The target is a C-GCAxxG-C-C family protein from Methanomassiliicoccales, possibly a single domain of it.

Target sequence: MLSEKDVDRLFDMGFDCSQIVFGEFAERFGLKKEDAYRIAGCFGIGMAQDGVCGAVSGGMMALGLAFGNDAPGDLSKKDALFKMRDELVKEFKIRNADVNCPELLGQKIYTLEDLMLTRPTGIYKDCPKYCIDVIEIVEKMLH

Starting nanobody (VHH), numbered sequentially along the chain: DVQLVESGGGLVQPGGSLRLSCAASESIETILFMAWYRQGPGEQRELVAVIALYEKALYADSVKGRFTISRDNAKNMVYLLMSNLRPEDTAVYYCNRAYYDPWGQGTQVTVSS

Predicted complex (target, then binder):
Amino acid sequence: MLSEKDVDRLFDMGFDCSQIVFGEFAERFGLKKEDAYRIAGCFGIGMAQDGVCGAVSGGMMALGLAFGNDAPGDLSKKDALFKMRDELVKEFKIRNADVNCPELLGQKIYTLEDLMLTRPTGIYKDCPKYCIDVIEIVEKMLH
Amino acid sequence: DVQLVESGGGLVQPGGSLRLSCAASESIETILFMAWYRQGPGEQRELVAVIALYEKALYADSVKGRFTISRDNAKNMVYLLMSNLRPEDTAVYYCNRAYYDPWGQGTQVTVSS
Repeated sequence: MLSEKDVDRLFDMGFDCSQIVFGEFAERFGLKKEDAYRIAGCFGIGMAQDGVCGAVSGGMMALGLAFGNDAPGDLSKKDALFKMRDELVKEFKIRNADVNCPELLGQKIYTLEDLMLTRPTGIYKDCPKYCIDVIEIVEKMLH
Repeated sequence: DVQLVESGGGLVQPGGSLRLSCAASESIETILFMAWYRQGPGEQRELVAVIALYEKALYADSVKGRFTISRDNAKNMVYLLMSNLRPEDTAVYYCNRAYYDPWGQGTQVTVSS
């Protein structure tokens, strides 16, 4: 399993939380890691909409890949998926108090220039922890 | 860990120029952001300039038009060209992988009136 230092190095390479978290589960379910990165690429930094932490959205993508309903009318599987999603959010909030990116970071980030200016200021110092927390929570759900 | 060694500081008169250099112990070709910071006596460390791997650069307002950050990825070097220096630019200057501990020793720039 990735360490916080491993996550930091992936951030240095230009990957965000959603890519890192989703990428950790992709190949177990037949998705190439590179494809997982491409799919997750717009979900980091609250999707630029003051939204959910990229770590959490990456975890939701992993749950969808592993357990998502993929047949017409499969409401039983969809209900089970929503319960897992809700449990992920609940457990993350217990560990970290919030799920939304601006609340976790203490400011709003929308653009690559915002990232360039804020990355050097240290507001992202807990983001590796958020990624690890989500990975651990999702791993537990997988067994 | 990547070690970053800053050099090129010194004593300069107001209006003068200096070129700071930062040598990395490992390749920076995959490191998205490299930055220069400075810290004056009793002050917090502040961002001066940041440069992305594709060479887009952004600057603190206090240095825009006077300072230029560049990177030579093949040589594992980052530079800060400082022009029209002012006494307020006196500080220890640090190079970093954008928010990566630990910090180097830095290089002292002193602009004496």

All structures and binding effects here are model predictions, and experiments might show something different.

The first variant changed the binder's L to V at position 58 in CDR2 and Y to N at position 99 in CDR3. L58 had rested on the target's helical M116 and L117, and Y99 on its loop residues P120, T121 and G122. Set against the starting design, which was the initial reference, the variant was indistinguishable in predicted binding and was not kept. V58 held both contacts and added E113, while N99 left T121 and G122 but hydrogen-bonded to the backbone of P120. Gains and losses may have cancelled.

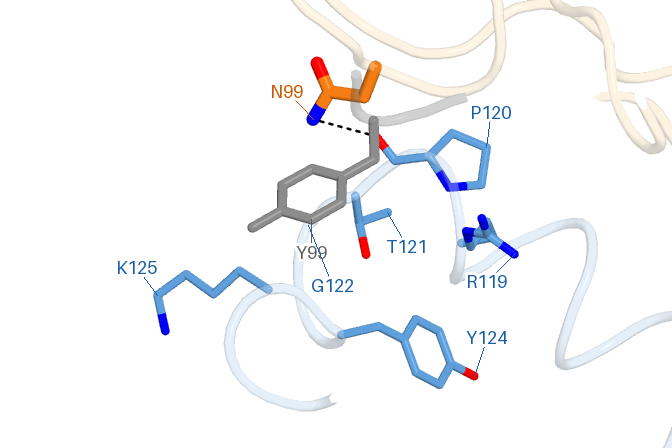
Y to N at position 99 beside target residues R119 to G122, Y124 and K125, with the old side chain gray, the new one orange and the target blue. These views use one predicted model apiece and draw its polar contacts as dashes; a bond that most other predictions lack is treated as absent in the text.

The next variant combined I to L at position 31 in CDR1, L to Q at position 58 and R to L at position 97 in CDR3. I31 had only grazed the target's D12, L58 had covered M116 and L117, and R97 had formed a salt bridge with D12 while lying near the like-charged R9. The modelled interface was plausibly less stable, and the reference stayed. The variant could not be placed on the target with confidence, so its contacts were unknown. Removing a charge pair and putting a polar amide on a hydrophobic patch were both possible causes.

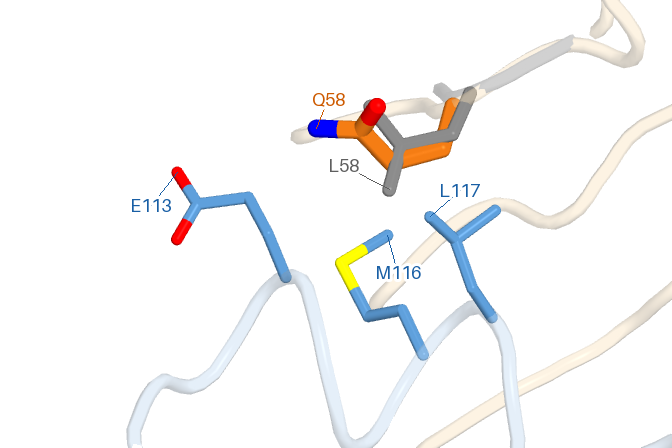
L to Q at position 58, with target residues E113, M116 and L117.

T to N at position 30 altered a CDR1 residue that had brushed the target's D12 and M13. This variant was predicted to bind about as well as the reference and was not adopted. N30 touched the same residues just as lightly, so exchanging small polar side chains at this edge apparently mattered little.

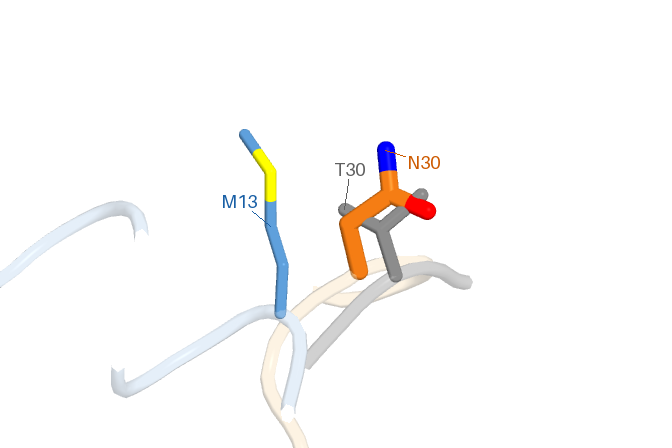
T to N at position 30, with target residue M13.

L to W at position 32 enlarged a CDR1 residue that had lain against the target's G14 and shared a backbone-to-backbone hydrogen bond with D12. Predicted affinity went up, and the variant became the reference. W32 kept both interactions and also reached the target's L112 and L115, while the binder's R97 settled against D12. The broad indole ring probably spanned the space between the G14 loop and the helical leucines, burying hydrophobic surface that leucine could not reach.

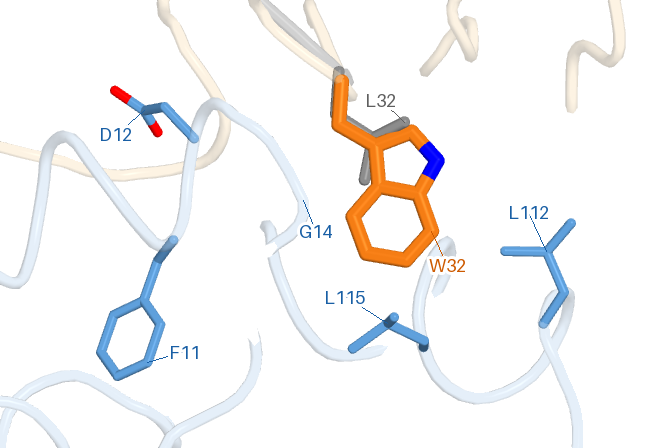
L to W at position 32, with target residues F11, D12, G14, L112 and L115.

A to I at position 98 replaced a small CDR3 residue that had sat against the target's R119. The binder likely ranked alongside the reference in predicted binding, and the substitution was dropped. I98 made only glancing contact with D12 and R119, suggesting that extra hydrophobic bulk found little to bury between these charged residues.

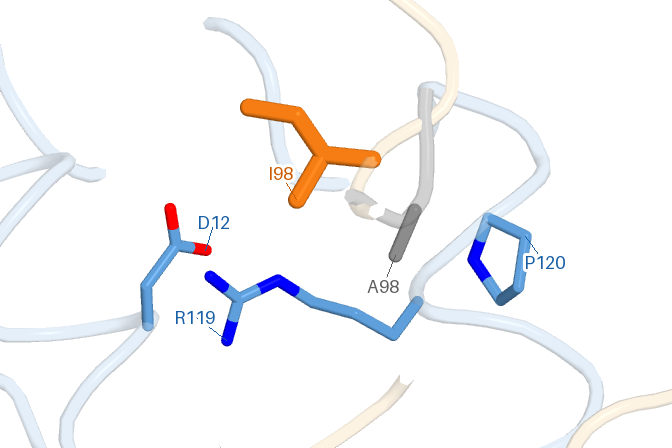
A to I at position 98, with target residues D12, R119 and P120.

R to K at position 97 was then paired with A to N at position 98. R97 had lain against the target's D12 in a salt bridge, and A98 had touched R119. Compared with the reference, modelled binding was superior, and both substitutions were carried forward. K97 preserved the interactions with D12, and N98 lightly touched D8, D12 and R119. The binder's Y100 gave up its packing against D8, met G122 and K125, and hydrogen-bonded to the G122 backbone. A better-seated CDR3 may have explained the gain, but neither substitution could be credited alone.

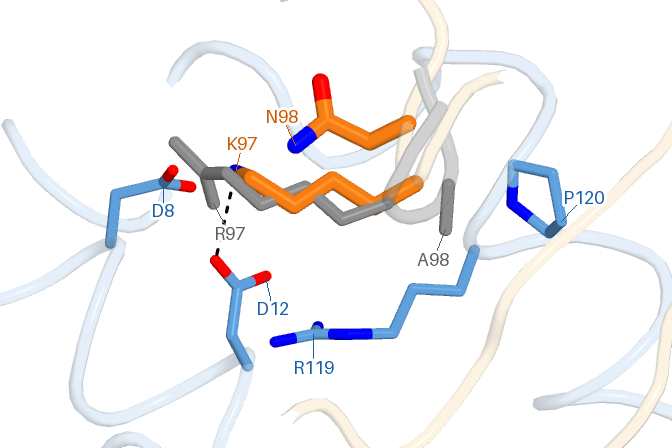
R to K at position 97 and A to N at position 98, with target residues D8, D12, R119 and P120.

Y to E at position 99 replaced a ring that was now lying along the target's T121 and G122. The resulting interface was plausibly more stable in the model, and this variant took over as the reference. E99 stayed against T121 and gained a backbone-to-backbone hydrogen bond with P120. Its charge had no evident partner, so the benefit may have come from a slimmer side chain letting the two backbones meet.

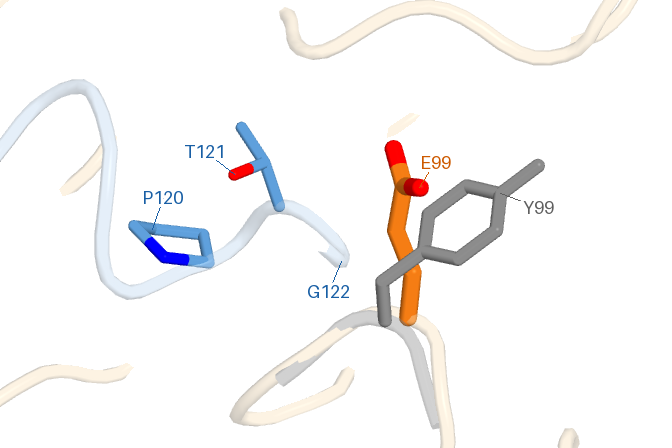
Y to E at position 99, with target residues P120, T121 and G122.

Another variant carried K to I at position 56 in CDR2 and E to W at position 99. K56 had touched the target's M116 and formed a salt bridge with E113, while E99 had touched T121 and bonded to the P120 backbone. It was predicted to bind worse and was set aside. I56 retained only M116, and W99 only T121. Either lost polar interaction could have been responsible, and W99 resembled the earlier tyrosine in being a bulky ring without the backbone bond.

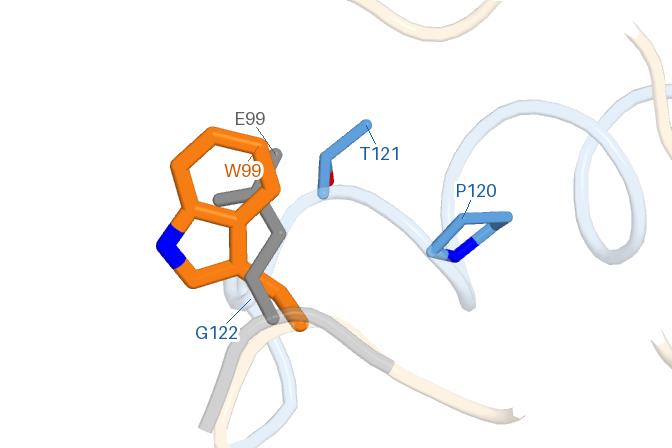
E to W at position 99, with target residues P120, T121 and G122.

I to M at position 31 came together with Y to A at position 100 in CDR3. I31 had been marginal to the target's D12, whereas Y100 had hydrogen-bonded to D8 and R119 and leaned on D8 and K125. Predicted affinity fell sharply, leaving the reference in place. M31 remained marginal, and A100 had no lasting contact with the target. Losing the tyrosine, which offers both a flat ring and a hydroxyl, was the likelier cause, even though the binder's D101 no longer lay near the like-charged D8 and D12.

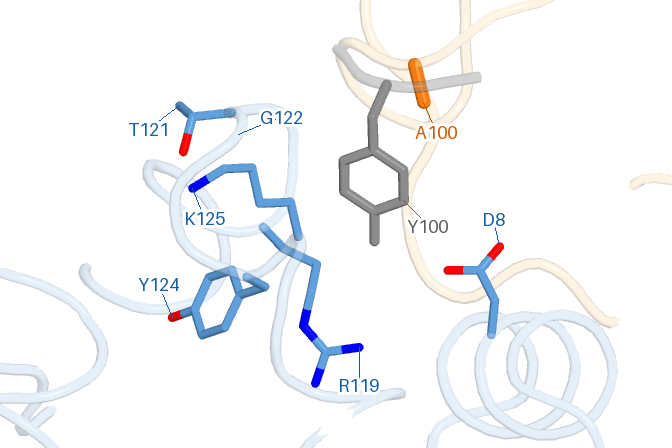
Y to A at position 100, with target residues D8, R119, T121, G122, Y124 and K125.

F to L at position 33 in CDR1 was combined with K to R at position 56. F33 had covered the target's L115, M116 and R119, and K56 had touched M116 and paired with E113. This binder likely ranked above the reference in predicted binding, and it became the new reference. L33 kept M116 and R119, R56 preserved the lysine's interactions, and the binder's W32 extended onto M13 and M116. Its V50 lost M116, and its D1 lost a salt bridge with the target's K5. The smaller residue at 33 may have let the neighbouring tryptophan settle further, although the two substitutions were not separated.

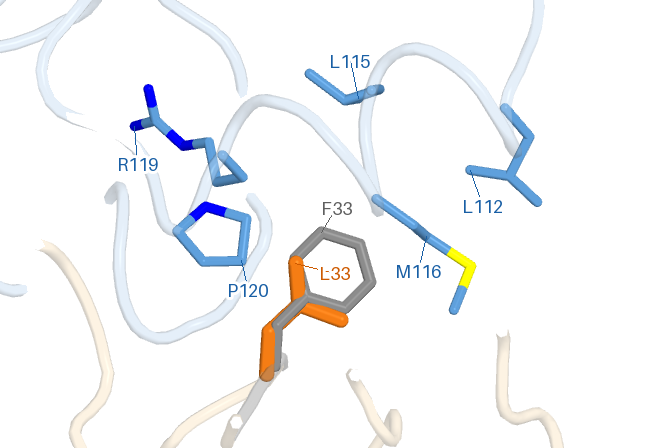
F to L at position 33, with target residues L112, L115, M116, R119 and P120.

The following variant had R to S at position 56, L to M at position 58 and Y to I at position 100. R56 had touched the target's M116 and formed a salt bridge with E113, L58 had lain across E113, M116 and L117, and Y100 had bonded to D8 and rested on K125. Against the reference, its computed binding was inferior, and it was discarded. M58 kept the leucine's contacts, but S56 only skimmed M116 and I100 held only K125. The binder's W32 also slipped off M13 and M116. The missing salt bridge and hydrogen bond were plausible contributors.

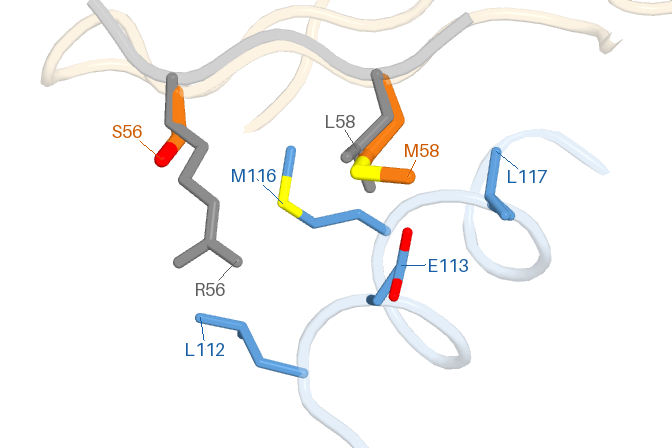
L to M at position 58 and R to S at position 56, with target residues L112, E113, M116 and L117.

T to H at position 30, L to M at position 33 and Y to T at position 100 were made together. T30 had grazed the target's D12 and M13, L33 had contacted M116 and R119, and Y100 had engaged D8 and K125. The modelled interface was plausibly far less stable, so none was retained. H30 rested on M13 and M33 matched the leucine's contacts, but T100 merely brushed G122 and K125. The binder's W32 lost M116, and its N98 lost a contact with P120. Threonine was probably too short to put its hydroxyl near D8, though the other substitutions may have shared the blame.

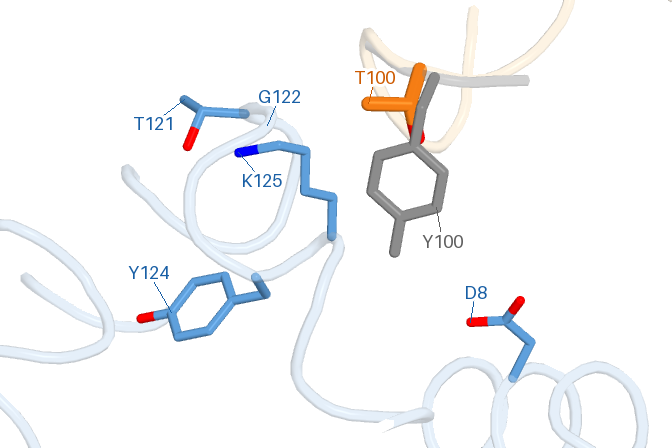
Y to T at position 100, with target residues D8, T121, G122, Y124 and K125.

K to G at position 97 removed the side chain that had lain against the target's D12 and paired with its charge. The variant was predicted to bind far worse, and the reference stood. G97 scarcely reached D12, the binder's W32 lost M13 and M116, and new contacts elsewhere, including a hydrogen bond from N98 to the target's D8, did not compensate. This single substitution suggested that the lysine was an anchor, probably through its charge, although glycine could also have loosened CDR3.

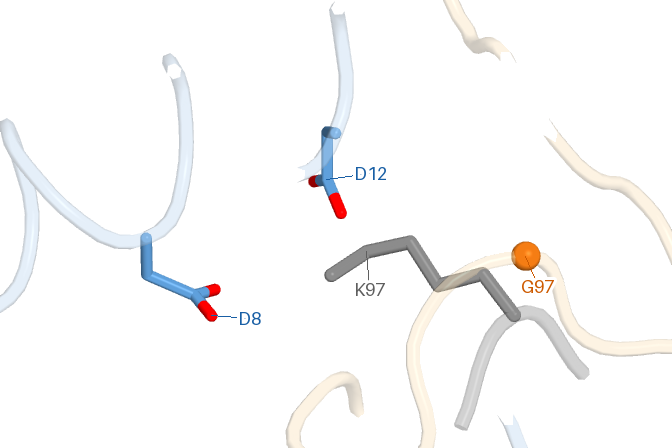
K to G at position 97, with target residues D8 and D12.

L to P at position 58 changed the residue lying across the target's E113, M116 and L117. Predicted affinity went down, and leucine was kept. P58 touched the same residues, so the contacts did not explain the result. Proline restricts the backbone and lacks an amide hydrogen, which may have disturbed this part of CDR2.

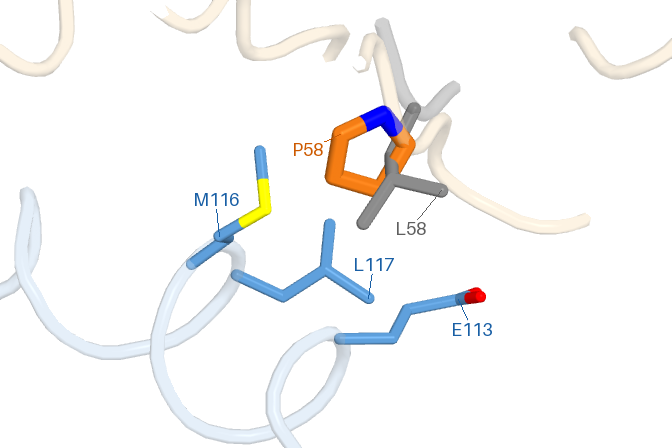
L to P at position 58, with target residues E113, M116 and L117.

A further variant joined T to M at position 30 with two CDR2 substitutions, Y to D at position 54 and E to G at position 55. T30 had lightly touched the target's D12 and M13, while neither Y54 nor E55 had a steady partner in the reference. The binder likely ranked above the reference in modelled binding, and all three substitutions were adopted. M30 lay against M13, whereas D54 and G55 stayed clear of the target. Hydrophobic contact between the methionines was a plausible reason, but H30 had also reached M13 in a variant that fared poorly, and an indirect effect of the CDR2 changes remained possible.

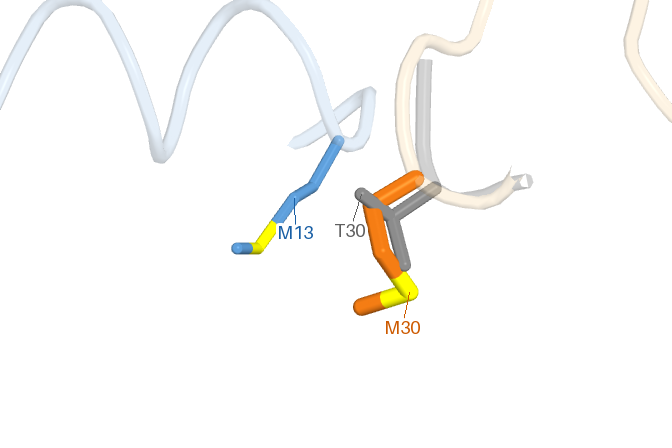
T to M at position 30, with target residue M13.

L to F at position 58 put an aromatic ring where leucine had met the target's E113, M116 and L117. Set against the reference, predicted binding was inferior, and the variant was dropped. F58 reached the same residues, but the binder's R56 lost its contact with M116. The ring may have crowded its neighbour on a patch better suited to a compact aliphatic side chain.

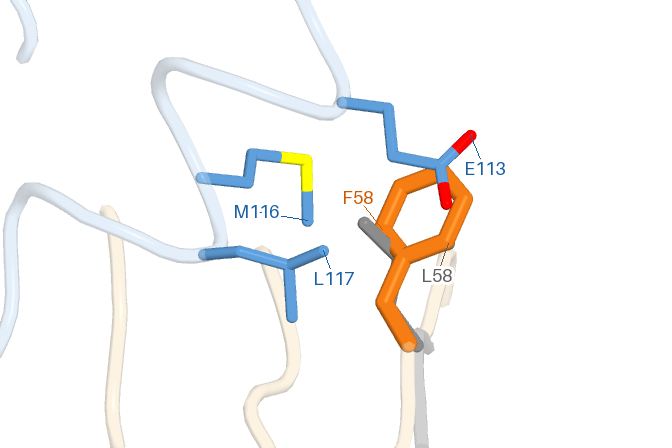
L to F at position 58, with target residues E113, M116 and L117.

W to A at position 32 was accompanied by A to I at position 52 in CDR2. W32 had bonded to the backbone of the target's D12 and covered M13, G14, L112, L115 and M116, while A52 had only just reached M116. The computed interface was plausibly much less stable, and the reference was unchanged. A32 kept only the backbone bond, and I52 pressed against M116. The binder also lost the contacts of M30 with M13 and R56 with M116, along with a salt bridge from K97 to D8. Removing the indole probably dominated, consistent with the earlier predicted gain from tryptophan alone.

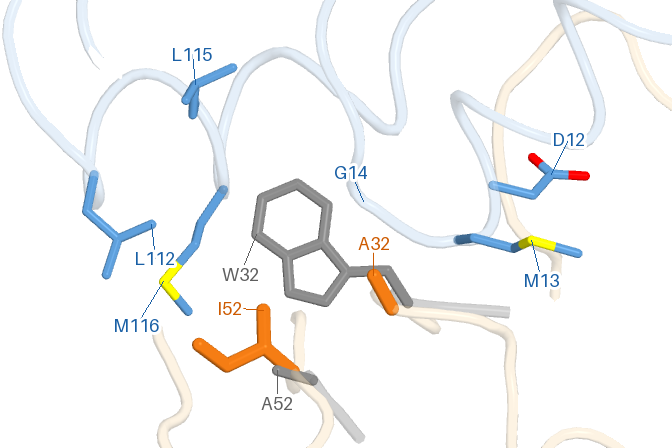
W to A at position 32 and A to I at position 52, with target residues D12, M13, G14, L112, L115 and M116.

L to E at position 33 was tested with A to Y at position 35, also in CDR1. L33 had touched the target's M116 and R119, and A35 had sat against P120. This variant was expected to bind far worse and was not kept. E33 formed a salt bridge with R119, and Y35 hydrogen-bonded to R119 while still touching P120. However, the binder's V50 and N98 both lost P120, and E99 lost its backbone bond to it. The tyrosine may have displaced the proline from its seat, and burying a carboxylate beside M116 may have added to the cost.

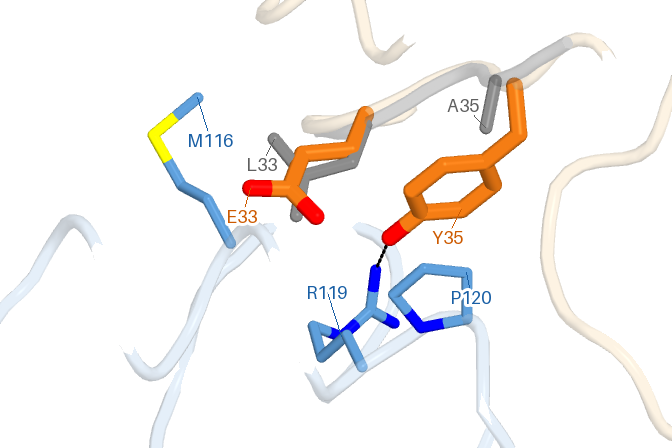
L to E at position 33 and A to Y at position 35, with target residues M116, R119 and P120.

The best design overall was the reference that first introduced M30, D54 and G55, and it also carried W32, L33, R56, K97, N98 and E99. It was predicted to bind far better than the starting design, with a confidently modelled interface.

Final sequence: DVQLVESGGGLVQPGGSLRLSCAASESIEMIWLMAWYRQGPGEQRELVAVIALDGRALYADSVKGRFTISRDNAKNMVYLLMSNLRPEDTAVYYCNKNEYDPWGQGTQVTVSS

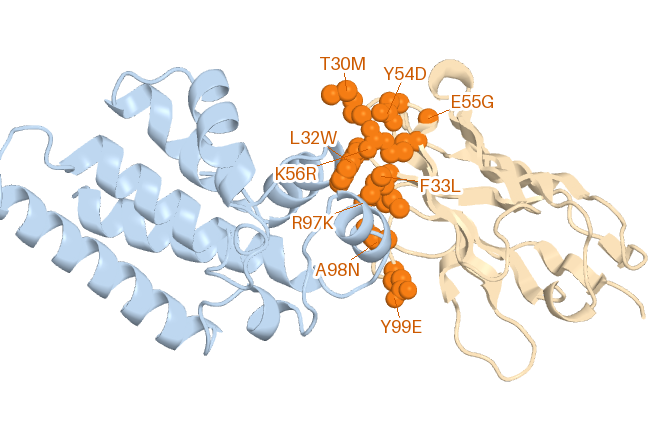
The whole final complex, with the target pale blue, the binder pale orange and side chains that differ from the start shown as orange spheres.

For this target, the predictions favored a large aromatic residue at binder position 32, spanning the target's M13, G14, L112, L115 and M116, with leucine beside it at 33. They favored a positive side chain at 97 facing the target's D8 and D12, and tyrosine at 100 to link D8 and K125. Around the target's P120, the preferred arrangement was a small A35 alongside the binder's Y37, L47, V50 and N98, with Y37 and E99 hydrogen-bonding to the proline's backbone. Leucine suited position 58 over the target's M116 and L117. Support was weaker for methionine at 30 and for a long basic residue at 56, which were only changed in combination, and R56 touched M116 without its E113 salt bridge in the final model.

The predictions argued against shrinking positions 32 or 100, removing the positive side chain at 97, placing proline or phenylalanine at 58, or using a bulky ring at 99. They also disfavored combining an acid at 33 with a large residue at 35, where new polar bonds came at the expense of the fit around the target's P120.